The target is a helix-turn-helix domain-containing protein from Shewanella.

Target sequence: MQLHEKGRFRMAKAAAASGAKLLAMGRRLRQMTQEEVASAYGVNVKTYRRWEKGQSPVPYDDLCAICADIFALDLFNLRGLADAA

Starting nanobody, numbered sequentially along the chain: QVQLVETGGGLVQAGGSLRLSCAASGRTISSYAMAWFRQAPGTEREFVALITPKDFTLYADSVKGRFVISRDNDKNMAYLQMNSLKSEDTAIYYCGAIDIRRLNLPLSPSGYSYWGQGTQVTVSS

Predicted structure:
Amino acid sequence: MQLHEKGRFRMAKAAAASGAKLLAMGRRLRQMTQEEVASAYGVNVKTYRRWEKGQSPVPYDDLCAICADIFALDLFNLRGLADAA
Amino acid sequence: QVQLVETGGGLVQAGGSLRLSCAASGRTISSYAMAWFRQAPGTEREFVALITPKDFTLYADSVKGRFVISRDNDKNMAYLQMNSLKSEDTAIYYCGAIDIRRLNLPLSPSGYSYWGQGTQVTVSS
């Protein structure tokens, strides 16, 4: 597959991998289980676990909603923390 | 209200070690994220380390492998073990705290509700 633009390809791949890391980081900071997050958000726990493992990319809207509504964390600062960890 | 007091700062030669303590009072810290920040003259207060109630830890890249944050909820204490100290570690070290449910900006000083007065760490070369 030819890279369309290095920035676009990097963004898509980074979103899949870093989305998983952001979910795991936010959940651990809030001391929640995966089941608790899935239940609170209203998604199947197996789907949520695949998101956290990076086996399926978490859609951006779901990542934003979980971070804002479940974790109550600013996504940009959470990304900074995850990158520094 | 939580009051925080840092101790354990001092003068140490490069390569040496120090252990900072942060004593909390007013409330138990069992539900609090505890963090260390530091500030050198002419700079902004920068993140050093964070520990959550269930012992999840994060470190600034500059201190990873040399510093260890810990907590003792029974004694209402947080600690920063600083090993292999370098001159660039010279700063005033501050302990910060926030209820974990309110933590939003973990890498920013504005993300914390309570602060100690700071303790000076000076590393001579």

All structures and binding outcomes here are computed predictions, not laboratory measurements.

## Mutant 1: F56V

F56V against the starting design, our first baseline: the predicted advantage probably lies with the baseline. The binder's Phe56, in CDR2, rests against the target's Met25, Arg28 and Leu29. Valine may be too short to cover that helical surface, but the mutant cannot be placed reliably on the target, so this is only an inference. Phe56 stays.

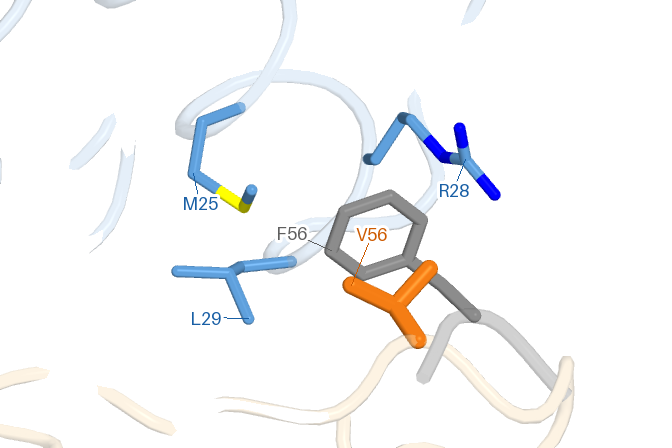
F56V beside the target's Met25, Arg28 and Leu29, with the old side chain gray, the new one orange and target residues blue. Each close-up shows one of several predicted models, with close polar atoms joined by dashes; only those that persist from model to model count as bonds in the text.

## Mutant 2: P53Y

The binder is altered by P53Y, and its predicted grip loosens. Pro53 in CDR2 lies against the target's Gln31, and with tyrosine there, no dependable binding arrangement emerges. Proline restricts the backbone, so replacing it with a large, mobile side chain may disturb the loop's shape. The baseline stands.

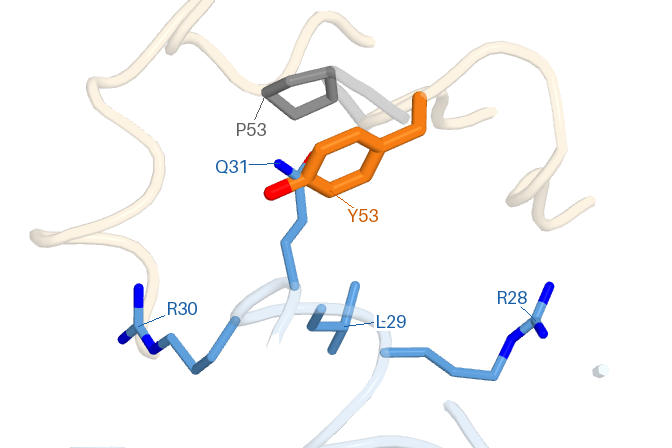
P53Y overlaid on the baseline's pose, near the target's Arg28, Leu29, Arg30 and Gln31.

## Mutant 3: L107N

In modelled binding, the L107N mutant is greatly improved. Leu107 in CDR3 touches only the target's Leu81. Asparagine keeps that contact, also meets the target's Asn77, and hydrogen-bonds to it through its own backbone.

The neighbors adjust too. The binder's Ser108 gains a hydrogen bond to Asn77. Its Asn104 bonds to the backbone of the target's Ala72 and trades a side-chain bond to Asp74 for a backbone-to-backbone one, while Phe56 loses touch with the target's Met25. A small polar residue seems to let the whole loop settle better. This mutant becomes the baseline.

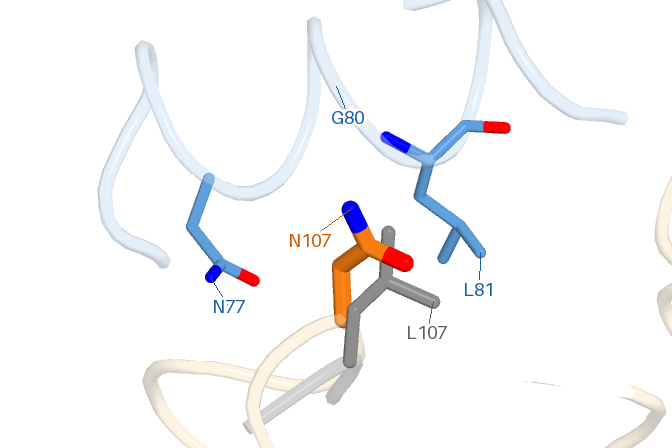
L107N with the target's Asn77, Gly80 and Leu81.

## Mutant 4: F56H/Y59W

F56H/Y59W against the baseline: a large predicted advantage to the baseline. In CDR2, Phe56 covers the target's Arg28 and Leu29, while Tyr59 only grazes Ala84 and Ala85. The mutant's position on the target is uncertain. Histidine is more polar than phenylalanine and tryptophan bulkier than tyrosine, and either could be responsible. Neither is kept.

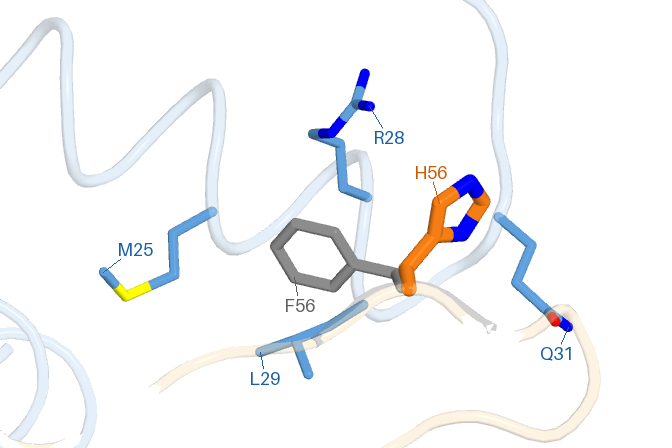
F56H overlaid on the baseline's pose, near the target's Met25, Arg28, Leu29 and Gln31.

## Mutant 5: L50V/L103Y

With L50V/L103Y, the binder's predicted grip loosens sharply. Leu50 in CDR2 reaches the target's Leu29, whereas the shorter valine makes no consistent contact. In CDR3, Tyr103 keeps leucine's backbone hydrogen bond to the target's Arg30, leans on Leu29 and bonds to its backbone.

The binder's Ile100 and Pro106 also gain contacts, but its framework pulls away: Phe47 leaves the target's Leu81, and Asp61 loses its backbone bond to Ala84. The binder's Asn104 also loses its bond to the target's Ala72. Local gains may thus be paid for elsewhere, though we cannot assign the cost to either change. Both are dropped.

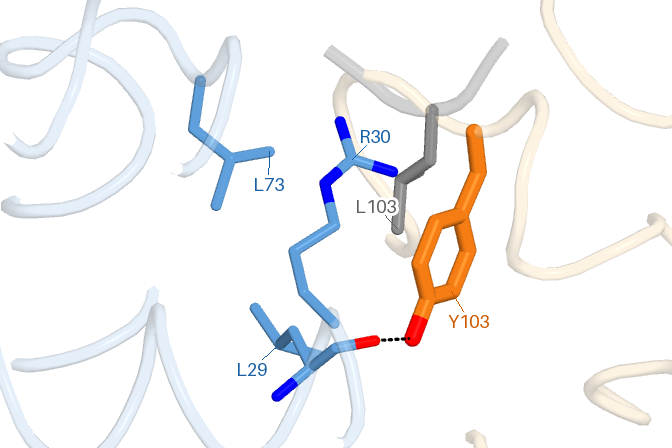
L103Y with the target's Leu29, Arg30 and Leu73.

## Mutant 6: N104F

Predicted binding is improved in the N104F mutant. Asn104 in CDR3 hydrogen-bonds to the backbones of the target's Ala72 and Asp74. Phenylalanine gives up the Ala72 bond, keeps the backbone pairing with Asp74, and lies across Ala72, Leu73 and Asp74. Covering this loop with a ring appears to be worth more than an exposed hydrogen bond, for which water competes. Phe104 joins the baseline.

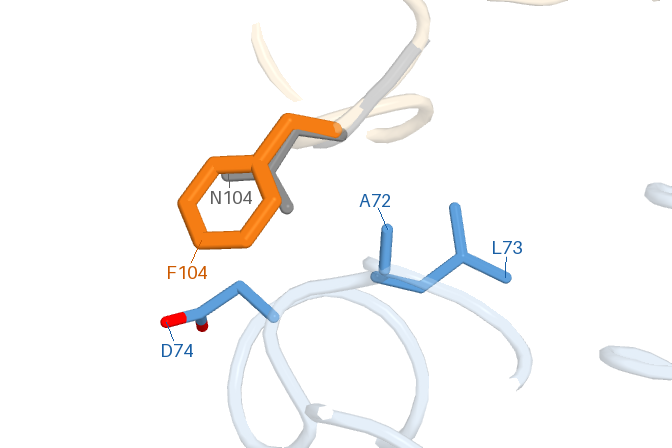
N104F with the target's Ala72, Leu73 and Asp74.

## Mutant 7: F104V

F104V against the baseline: the prediction favors the baseline. Valine keeps the backbone pairing with the target's Asp74 and still touches Leu73 and Asp74, but no longer reaches Ala72. The smaller side chain presumably buries less of the loop. Phe104 remains.

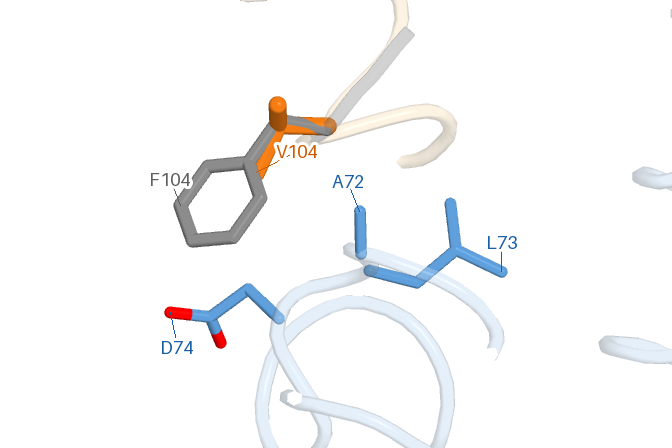
F104V with the target's Ala72, Leu73 and Asp74.

## Mutant 8: F104L

The binder is altered by F104L, and its modelled grip becomes much looser. Leucine touches the target's Leu73 and Asp74 but loses both the Ala72 contact and the backbone pairing with Asp74. The binder's Ser108 also loses its hydrogen bond to the target's Asn77, although Asn107 gains one and Leu58 reaches the target's Leu81.

Leucine is larger than valine yet fares worse, so size alone is no guide. A flat ring may be what seats this stretch of CDR3. The baseline is retained.

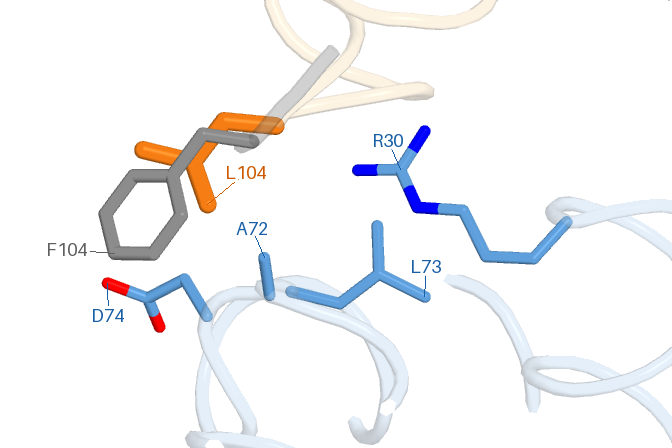
F104L with the target's Arg30, Ala72, Leu73 and Asp74.

## Mutant 9: L58I/Y59V

In computed binding, the L58I/Y59V mutant is improved. Leu58 in CDR2 contacts the target's Met25 and Leu29, and isoleucine keeps these while adding Leu81, bridging two helices. Position 59 stays peripheral: tyrosine brushes the target's Ala84 and Ala85, valine only Ala85. Better hydrophobic fit at 58 is a plausible reason, but neither change is tested alone. Both enter the baseline.

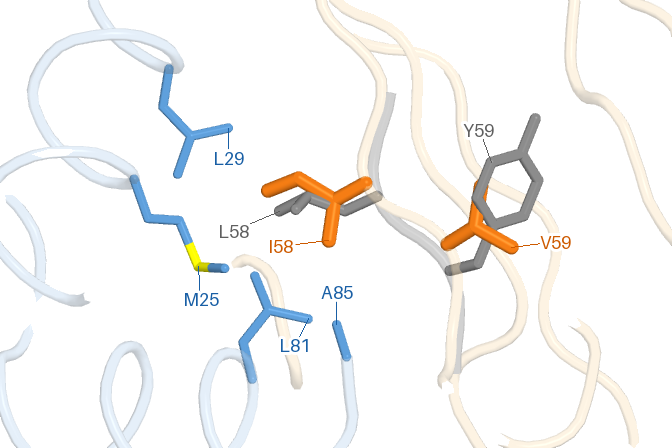
L58I/Y59V with the target's Met25, Leu29, Leu81 and Ala85.

## Mutant 10: F56Y

F56Y against the baseline: roughly a tie in predicted binding. Tyrosine lies against the target's Arg28 and Leu29 just as phenylalanine does. The shared ring seems to do the work, and the added hydroxyl finds no partner on the target. We keep Phe56.

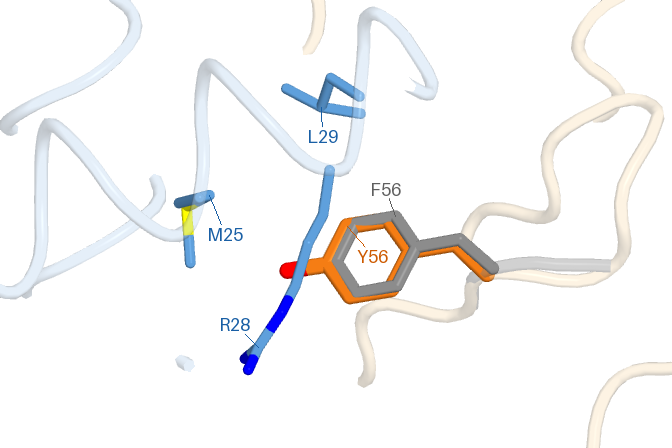
F56Y with the target's Met25, Arg28 and Leu29.

## Mutant 11: F56L/N107Q

With F56L/N107Q, the expected grip is far looser. Leu56 retains the target's Arg28 but loses Leu29, as does the binder's nearby Thr52. Gln107 keeps the backbone hydrogen bond to the target's Asn77, but its longer side chain shifts from Asn77 and Leu81 to Gly80 and Leu81. The binder's Leu50 also picks up Leu81. Thinner coverage of Leu29 or a poorer fit at 107 could explain the loss, and neither change is carried forward.

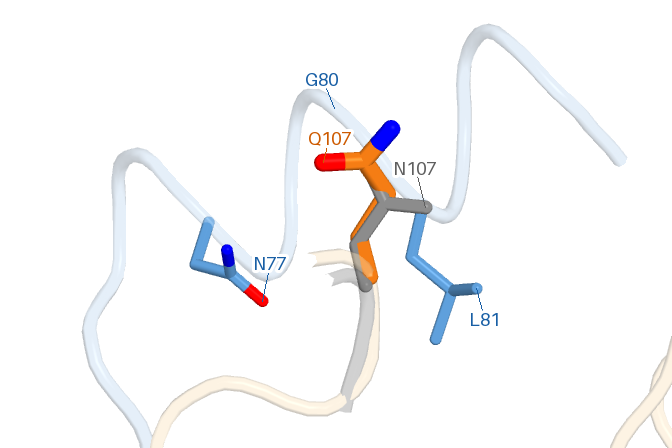
N107Q with the target's Asn77, Gly80 and Leu81.

## Mutant 12: K54R/N107R

Predicted binding is severely impaired in the K54R/N107R mutant. In the baseline, Lys54 in CDR2 touches the target's Gln31 and hydrogen-bonds to it through the backbone, while Asn107 nestles against Asn77 and Leu81. The mutant yields no trustworthy complex to inspect. Lysine to arginine conserves charge and length fairly well, so the long, charged newcomer at 107 is the likelier suspect. The baseline holds.

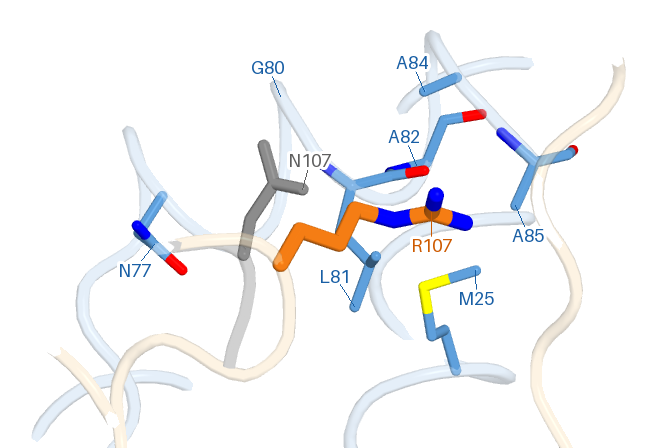
N107R overlaid on the baseline's pose, near the target's Met25, Asn77, Gly80, Leu81, Ala82, Ala84 and Ala85.

## Mutant 13: F104Y

F104Y against the baseline: about even in modelled binding. Tyrosine reproduces phenylalanine's contacts with the target's Ala72, Leu73 and Asp74, including the backbone pairing. Set beside valine and leucine, this supports a preference for an aromatic ring. Phe104 stays.

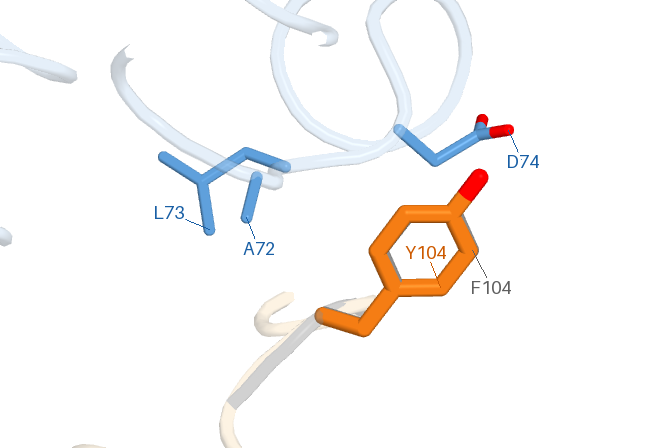
F104Y with the target's Ala72, Leu73 and Asp74.

## Mutant 14: K54R

The binder is altered by K54R alone, and its predicted grip stays much as it was. Arginine touches the target's Gln31 and keeps the hydrogen bond, which comes from the binder's backbone and needs no particular side chain. This points to N107R as the source of the loss in mutant 12. Lys54 is retained.

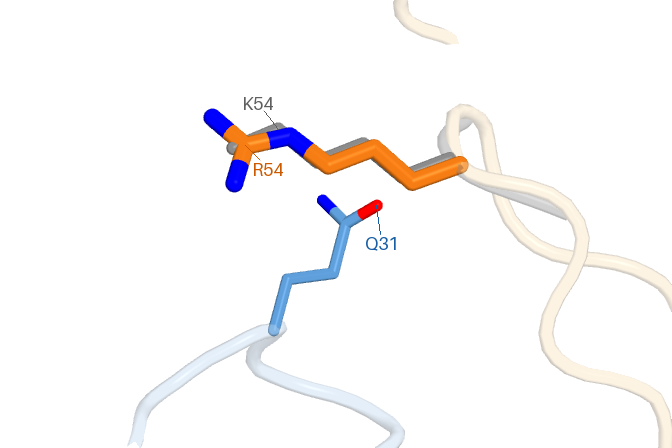
K54R with the target's Gln31.

## Mutant 15: F104I/N107R

In computed binding, the F104I/N107R mutant is heavily impaired. It replaces both the ring covering the target's Ala72 to Asp74 and the small amide beside Asn77 and Leu81, and no reliable placement results. Earlier mutants cast suspicion on both changes, so isoleucine's own effect is unknown. Both are discarded.

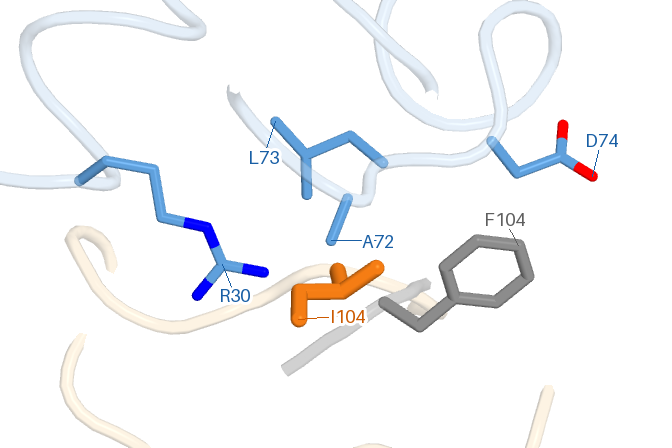
F104I with the target's Arg30, Ala72, Leu73 and Asp74.

## Mutant 16: I58G/S108V

I58G/S108V against the baseline: a wide predicted advantage to the baseline. Glycine removes the side chain spanning the target's Met25, Leu29 and Leu81, leaving only glancing contact near Leu81, Ala82 and Ala84. In CDR3, Val108 lacks the hydroxyl with which serine bonds to the target's Asn77.

The binder's Leu50, Phe56 and Asn107 gain some contacts, while Asp61 leaves the target's Ala85 and Pro106 leaves Leu73. Either a hydrophobic gap or the missing bond could account for the decline. Neither change is kept.

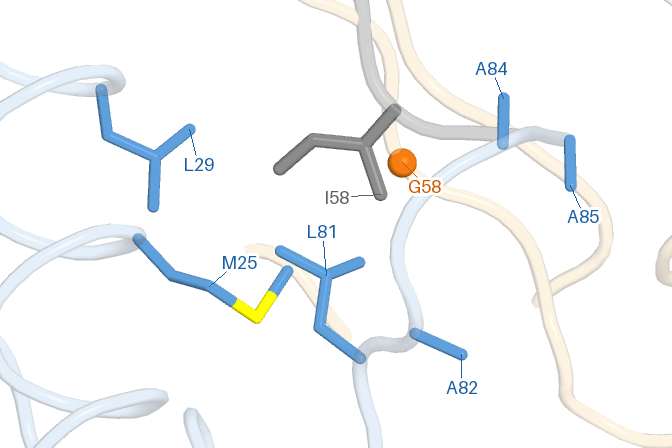
I58G with the target's Met25, Leu29, Leu81, Ala82, Ala84 and Ala85.

## What this target wants

The best design carries L58I/Y59V/N104F/L107N and is predicted to bind far better than the start.

Final sequence: QVQLVETGGGLVQAGGSLRLSCAASGRTISSYAMAWFRQAPGTEREFVALITPKDFTIVADSVKGRFVISRDNDKNMAYLQMNSLKSEDTAIYYCGAIDIRRLFLPNSPSGYSYWGQGTQVTVSS

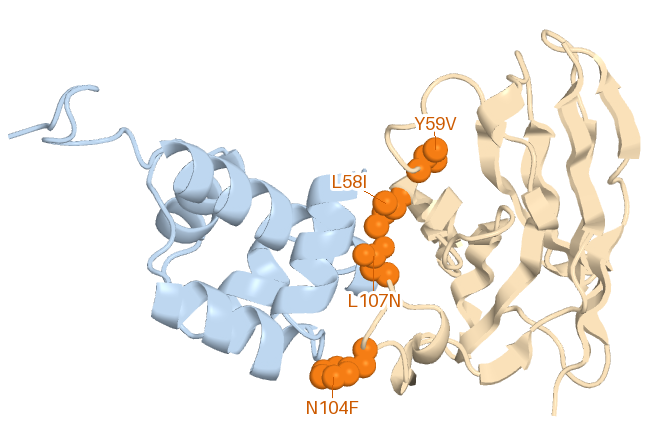
The final complex, with the target pale blue, the binder pale orange and side chains that differ from the start as orange spheres.

The predictions favor hydrophobic cover for the target's Met25, Leu29 and Leu81. The binder's Ile58 spans them, supported by Phe47, Leu50, Thr52 and Pro106, and phenylalanine or tyrosine at 56 covers the target's Arg28 and Leu29.

In CDR3, they favor phenylalanine or tyrosine at 104, across the target's Ala72 to Asp74, and a compact asparagine at 107, with Ser108 alongside bonding to the target's Asn77. Backbone hydrogen bonds complete the interface, linking the binder's Lys54 to Gln31, Ile100 and Leu103 to Arg30, Phe104 to Asp74, and Asp61 to Ala84. Position 54 accepts lysine or arginine.

The predictions argue against valine or leucine at 104, leucine or arginine at 107, tyrosine in place of Pro53, and probably valine at 56. Shrinking residues 50 or 58, removing the Ser108 hydroxyl and using L103Y, Y59W, F56H, F56L, F104I or N107Q also deserve caution, though these fare badly only in pairs and are never tested singly.